Biochemist: The target is an archaeal 2Fe-2S ferredoxin-type domain-containing protein.

Target sequence: MPKIKMKGKEVTIPKDGNSSSKFEELGIALSCCGGICGTCKIKVLKGIENINPKTEEEMEFQLEKNERLACQCHKIKGDIEIDYEEW

Starting minibinder: SMFRARRLAKQLIDIVAQGNYKKIQDTMKRLYNLLKPNKERGRKILDDAIEEAEKKEPKAKYYFQGIRAKL

Modelled complex:
């Protein structure tokens, strides 16, 4: 099962489980879940190829190559390591 | 201050209407930091701003909800 690692924290995504709840366990703010608000923006340090392609909603953001909106990361097929900016 | 936070919230509604994502994100961070010292009042200010947004620019509610989620 894929693991999400973030600065000394680690969560495991069940095979058919909800990735959104796992991002929230790591302290990532999820709100609109439609790729609108940007509060769930993360940097993917390792394993970006394990995440579903960027969505149309994400394409409308000015995201860097290593940035994703966690609410749009629906399918994670392998381990990833991320960072999350607290404001 | 509460006055600054309320004024900035009104400005965010106008900024959302303009469609500038970079400015929206910068303004959200500023508003968050004004509200963070008093989260309970901050949530009330955001709820009021959501009501105003529904009347003026409904899309703005999503950004206020996002700030609220980070508090």

Structural biologist: Every structure and outcome here comes from computed predictions of the interface, and none from measurement.

Biochemist: Does I67V, in the binder's fourth helix, improve complementarity with the target?

Structural biologist: No, predicted binding is essentially unchanged. Ile67 only grazes the target's Thr39, and valine does the same. The methyl group it loses apparently contributes little, so the starting design remains the baseline.

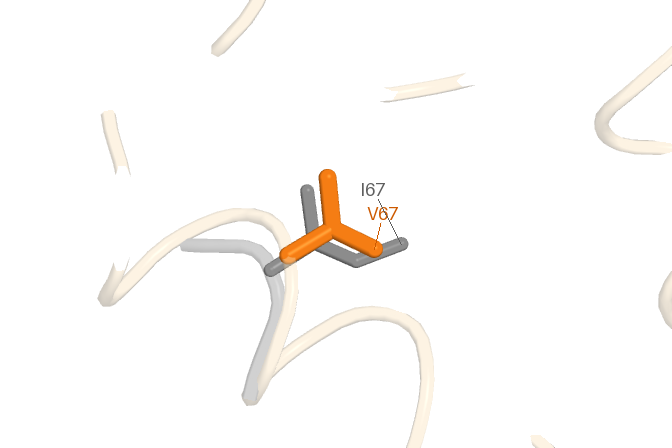
Position 67 in I67V, with no target residue near enough to draw; close-ups show old side chains in gray, new ones in orange and target residues in blue. Here and below, any dashes link polar atoms that lie close in one sampled model; the description keeps to bonds found in a majority of the models.

Biochemist: What happens to binding with Y21K, K22E and K70E together?

Structural biologist: It likely goes down, and the binder has no reliable predicted placement. In the baseline's second helix, Tyr21 and Lys22 just brush the target's Glu60 and Gln62, respectively. Lys70, in the fourth helix, does more, packing against the target's Ala29, Thr39 and Trp87 and hydrogen bonding to Tyr84. Reversing its charge is a plausible cause, but the three edits can't be separated.

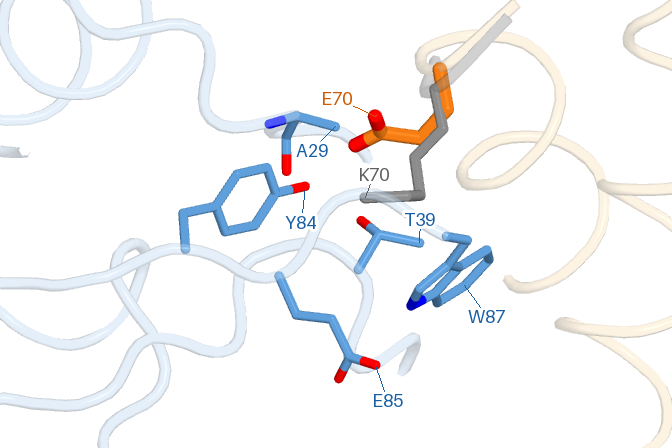
K70E overlaid on the baseline pose, with target Ala29, Thr39, Tyr84, Glu85 and Trp87.

Biochemist: How would you rate Y32I: helps, hurts or neutral?

Structural biologist: It hurts, by prediction. The binder's Tyr32, in the second helix, lies against the target's Trp87, and with isoleucine the docking becomes uncertain. A short, branched side chain probably can't replace the broad face that tyrosine offers the indole ring.

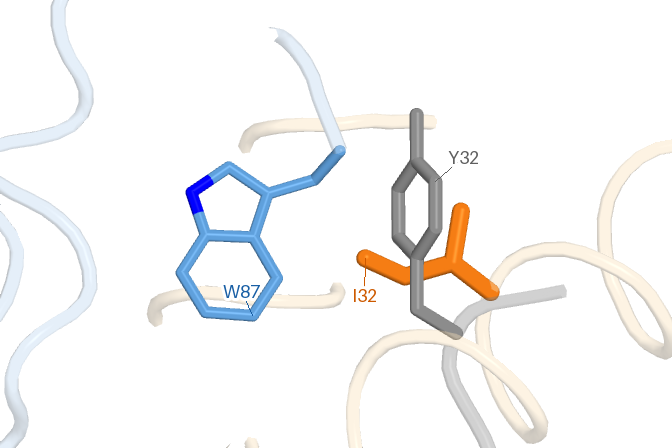
Y32I beside target Trp87.

Biochemist: Does A69L show enhanced affinity over the baseline?

Structural biologist: No, predicted affinity is diminished. The binder's Ala69, in the fourth helix, lightly touches the target loop at Ala29, Leu30 and Ser31. Leucine yields no dependable pose, perhaps because the helix sits too near that loop for a larger group.

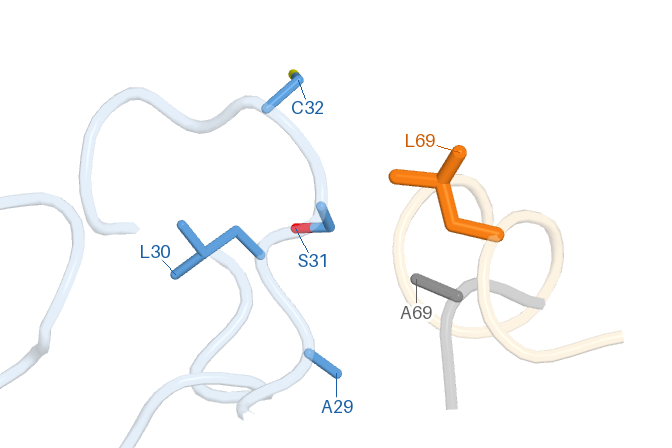
A69L with target Ala29, Leu30, Ser31 and Cys32.

Biochemist: Is the combination of Q65R, G66Y and I67A likely to hurt the interaction?

Structural biologist: Yes, it likely does. In the baseline, Gln65 and Gly66 hydrogen bond through their backbones to the target's Ser31, with Ile67 just reaching Thr39. The new design has no convincing placement. A tyrosine ring where glycine allows a close approach could push the fourth helix away, though either other edit may contribute.

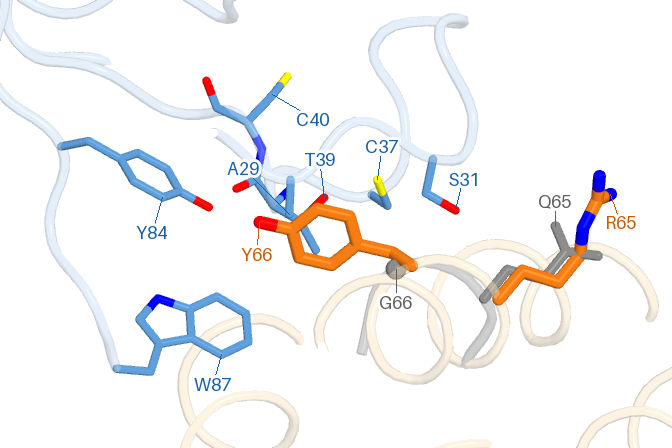
G66Y and Q65R overlaid on the baseline pose, with target residues including Ser31, Cys37 and Thr39.

Biochemist: Does the binder bind better with A69N?

Structural biologist: No, it is predicted to bind worse. Alanine's light contact with the target's Ala29 to Ser31 gives way to an uncertain pose. Polar asparagine and nonpolar leucine both lose out here, which suggests that size matters more than polarity.

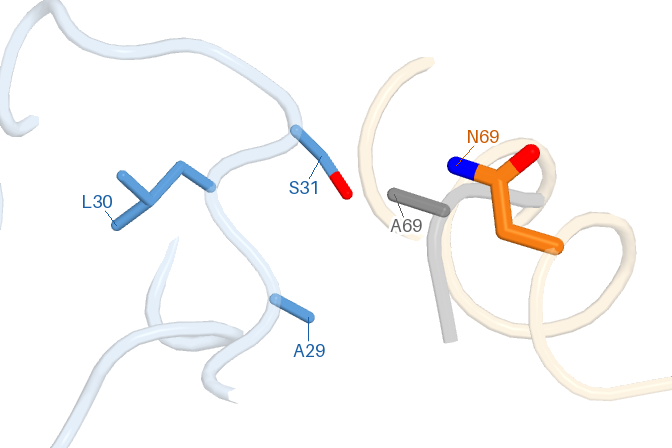
A69N with target Ala29, Leu30 and Ser31.

Biochemist: Do Y62L, I67Q and A69Q together improve the fit to the target?

Structural biologist: No, predicted binding worsens, with no clear docking arrangement. The design removes the binder's Tyr62 ring, which packs from the fourth helix against the target's Cys32 and Ile36. It also makes position 67 polar near the target's Thr39 and enlarges position 69. Any of these could be responsible.

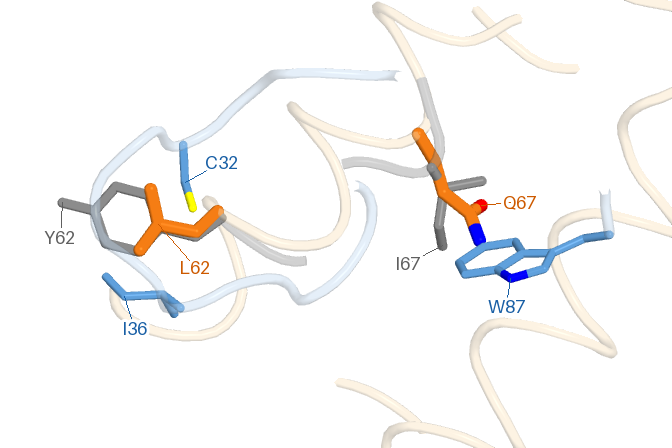
Y62L and I67Q overlaid on the baseline pose, with target Cys32, Ile36 and Trp87.

Biochemist: What happens to binding with I67D?

Structural biologist: It likely falls, and the pose becomes unreliable. Losing a faint contact with the target's Thr39 hardly explains that. Since valine is tolerated, the binder may need a hydrophobic residue here to support its own helix packing, which charged aspartate would upset.

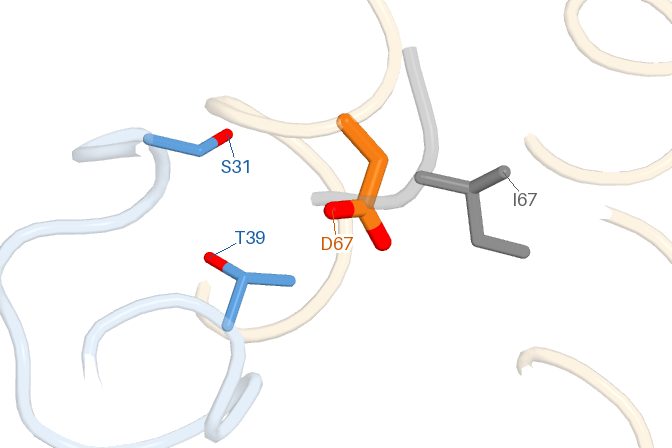
I67D overlaid on the baseline pose, with target Ser31 and Thr39.

Biochemist: Would you rate Y21I as helpful, harmful or neutral?

Structural biologist: Helpful, according to the prediction. The binder's Tyr21 only skims the target's Glu60, whereas isoleucine packs against the neighboring Phe61. A compact hydrophobic side chain seems to suit that aromatic ring on the target's helix. This design becomes the baseline.

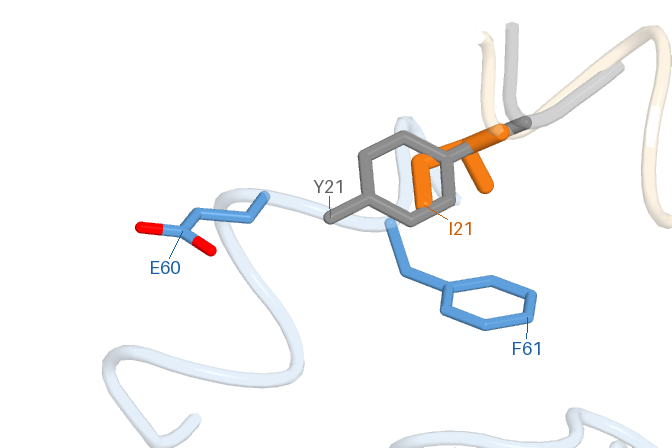
Y21I with target Glu60 and Phe61.

Biochemist: Does I21V enhance affinity over that baseline?

Structural biologist: No, predicted affinity is comparable. Valine rests against the target's Phe61 as isoleucine does, so either branched hydrophobic residue appears sufficient. The baseline keeps Ile21.

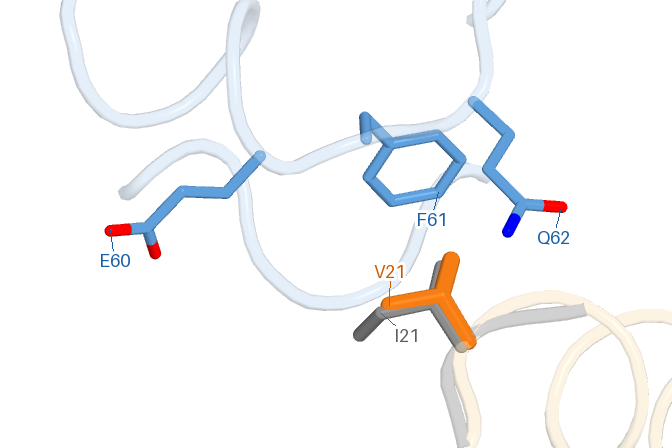
I21V with target Glu60, Phe61 and Gln62.

Biochemist: Is Y32D likely to hurt the interaction?

Structural biologist: Yes, it likely hurts a great deal. The binder gives up its aromatic packing on the target's Trp87, and no trustworthy pose emerges. Aspartate offers little surface to that ring, and its charge may be unwelcome near the target's acidic tail, which includes Glu85 and Glu86.

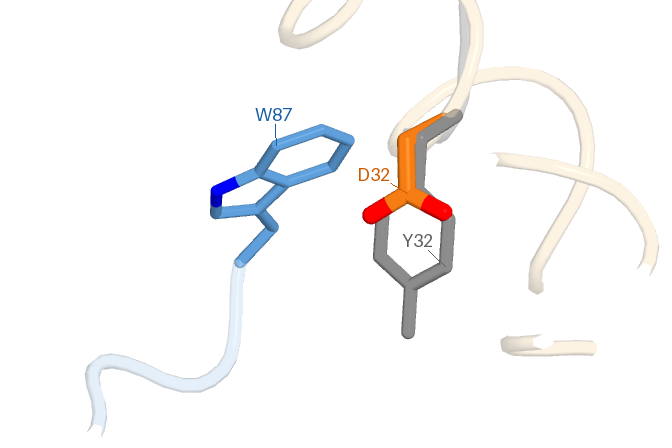
Y32D overlaid on the baseline pose, with target Trp87.

Biochemist: Does the binder bind better with G66I?

Structural biologist: No, far worse in the prediction. In this baseline, Gly66 lightly touches the target's Ser31, Cys37 and Thr39, while the isoleucine design can't be placed with confidence. Glycine's contacts are slight, but its value is probably the room it leaves for the helix to lie close to the loop.

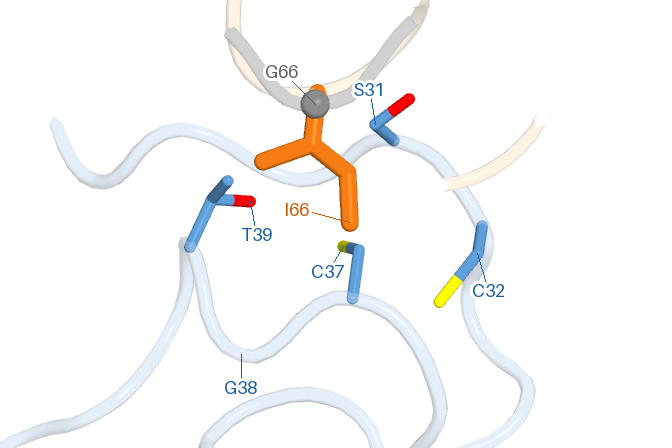
G66I overlaid on the baseline pose, with target Ser31, Cys32, Cys37, Gly38 and Thr39.

Biochemist: Does Y63W improve complementarity at the interface?

Structural biologist: No, predicted binding worsens sharply. The binder's Tyr63, in the fourth helix, nestles against the target's Ile36 and Cys37, and tryptophan leaves the pose unresolved. It may be too wide for the site, or the tyrosine hydroxyl may matter. Being aromatic is apparently not enough.

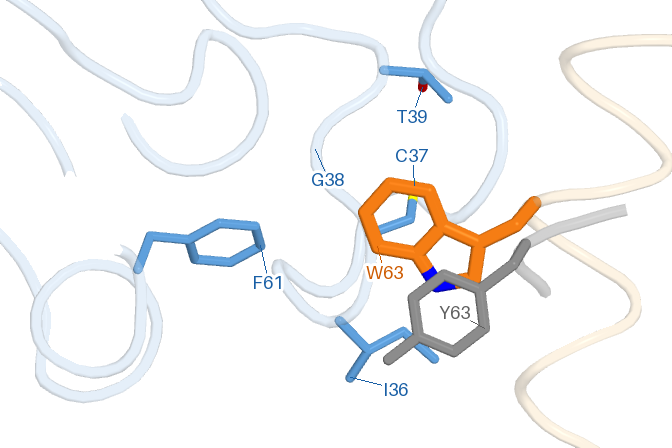
Y63W with target Ile36, Cys37, Gly38, Thr39 and Phe61.

Biochemist: What happens to binding with Y32F, G66Y and K70W?

Structural biologist: It likely drops steeply, with no credible pose. Phenylalanine preserves a ring at the position facing the target's Trp87. However, tyrosine adds bulk near the target's Ser31 and Thr39, and tryptophan replaces the lysine that hydrogen bonds to Tyr84. Crowding is plausible, and we can't tell how Y32F would fare alone.

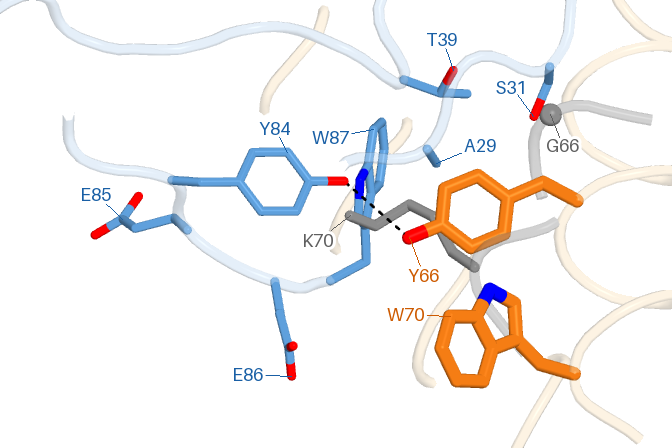
G66Y and K70W with target residues including Ser31, Thr39, Tyr84 and Trp87.

Biochemist: Does K70D help, hurt or make no difference?

Structural biologist: It is predicted to hurt badly, leaving the docking in doubt. The binder's Lys70 packs on the target's Ala29, Thr39 and Trp87 and hydrogen bonds to Tyr84. Aspartate is probably too short to do the same, and it brings negative charge toward the acidic tail. That supports the earlier suspicion about K70E.

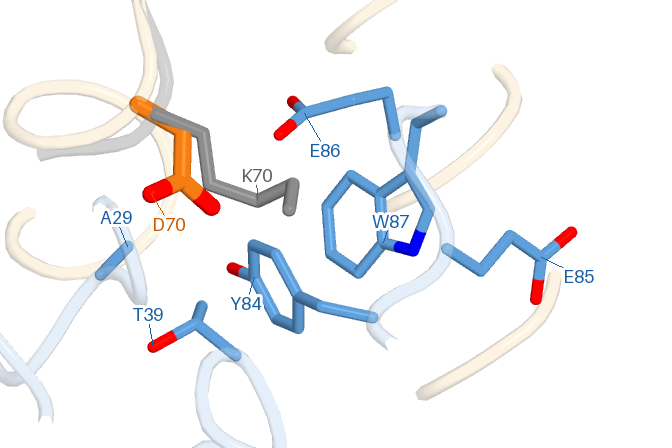
K70D overlaid on the baseline pose, with target Ala29, Thr39 and Tyr84 through Trp87.

Biochemist: With Ile21 now in place, does Y32I enhance affinity over the baseline?

Structural biologist: No, predicted affinity is greatly diminished. Again, tyrosine's packing on the target's Trp87 is replaced by an uncertain pose. The added contact with the target's Phe61 doesn't appear to compensate for losing this ring.

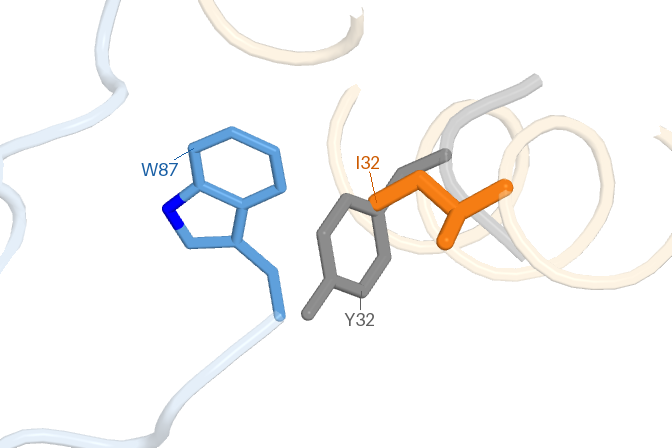
Y32I in the Ile21 design, beside target Trp87.

Biochemist: Are I21K, G66A and I67F together likely to hurt?

Structural biologist: Yes, likely by a wide margin, and the binder has no settled placement. Lysine replaces the hydrophobic partner of the target's Phe61, while alanine and phenylalanine add volume near the target's Ser31, Cys37 and Thr39. Each could be costly, so this doesn't establish whether alanine alone is too big at position 66.

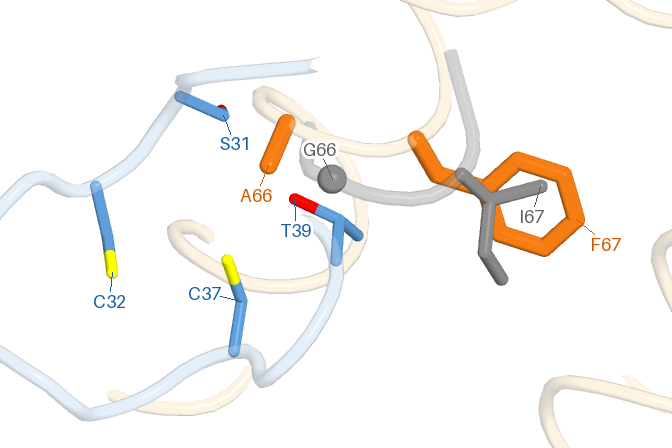
G66A and I67F overlaid on the baseline pose, with target Ser31, Cys32, Cys37 and Thr39.

Biochemist: Does the binder bind better with N33H, Q65M and K70R?

Structural biologist: Yes, far better by prediction. In the second helix, Asn33 barely reaches the target's Trp87, whereas histidine packs against it. Met65 keeps glutamine's hydrogen bond to the target's Ser31, which uses the binder's backbone. Arg70 gives up lysine's packing on the target's Ala29 and Thr39, but retains the Tyr84 hydrogen bond and the Trp87 contact. It also packs on Tyr84 and hydrogen bonds to Thr39 and to the backbones of Thr39 and Glu85. The binder's Gly66 gains a backbone hydrogen bond to Thr39 too.

Arginine's flat guanidinium group, rich in hydrogen bond donors, seems well suited to bridging the target's loop and tail. Still, no edit can take the credit alone, and all three enter the baseline.

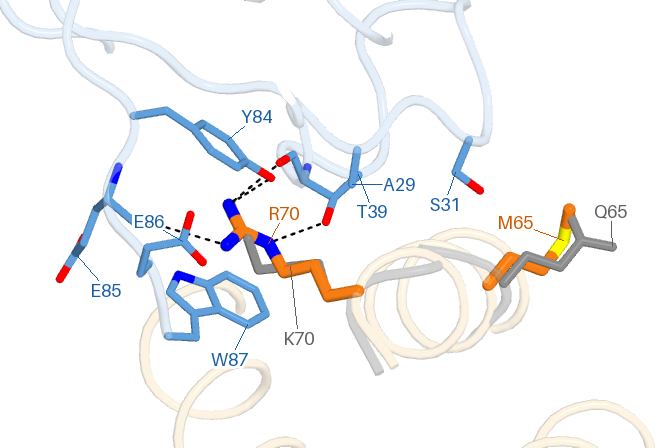
K70R and Q65M with target residues including Ser31, Thr39, Tyr84, Glu85 and Trp87.

Biochemist: Does I24R improve complementarity with the target?

Structural biologist: Yes, predicted binding improves, and the edit is kept. The binder's Ile24, in the second helix, has no consistent contact with the target, while arginine just reaches the target's Ile36 and Phe61. Its length may extend the interface, but such light contacts don't fully explain the gain.

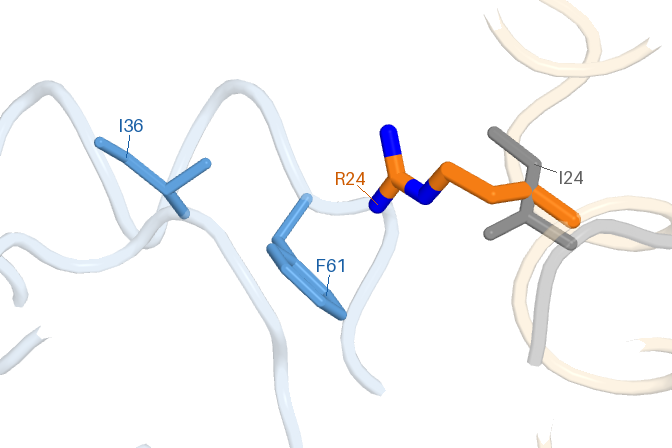
I24R with target Ile36 and Phe61.

Biochemist: Which design comes out best overall?

Structural biologist: The one carrying Y21I, I24R, N33H, Q65M and K70R. Its interface is confidently modelled, and it is predicted to bind far better than the starting design.

Final sequence: SMFRARRLAKQLIDIVAQGNIKKRQDTMKRLYHLLKPNKERGRKILDDAIEEAEKKEPKAKYYFMGIRARL

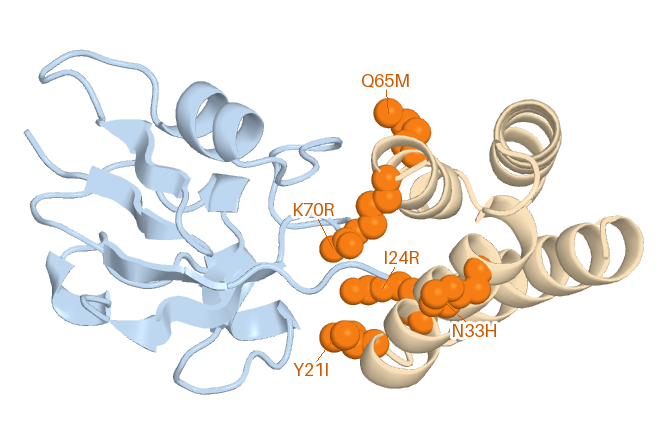
The final complex, with the target in pale blue, the binder in pale orange and side chains that differ from the start as orange spheres.

Biochemist: So what does this target want from a binder?

Structural biologist: The predictions favor a second helix that covers two aromatic residues on the target. Trp87 is met by the binder's Met28, Lys29, Tyr32 and His33, with Lys29 also forming a salt bridge to the target's Glu85. The target's Phe61 suits isoleucine or valine at binder position 21, with arginine nearby at 24. The binder's Gln25 packs there too and hydrogen bonds to the target's Cys37 backbone. Met28, Lys29 and Gln25 are never varied, so their importance is inferred from contacts alone.

On the fourth helix, the predictions favor tyrosines at 62 and 63 against the target's Ile36 and Cys37, glycine at 66, isoleucine or valine at 67 and alanine at 69. Position 65 contributes a backbone hydrogen bond to the target's Ser31. Position 70 suits a long, positively charged donor, arginine in the best design, reaching the target's Thr39, Tyr84 and Glu85. The predictions argue against bulk at 66 or 69, tryptophan at 63, isoleucine at 32, and acidic side chains at 32, 67 or 70.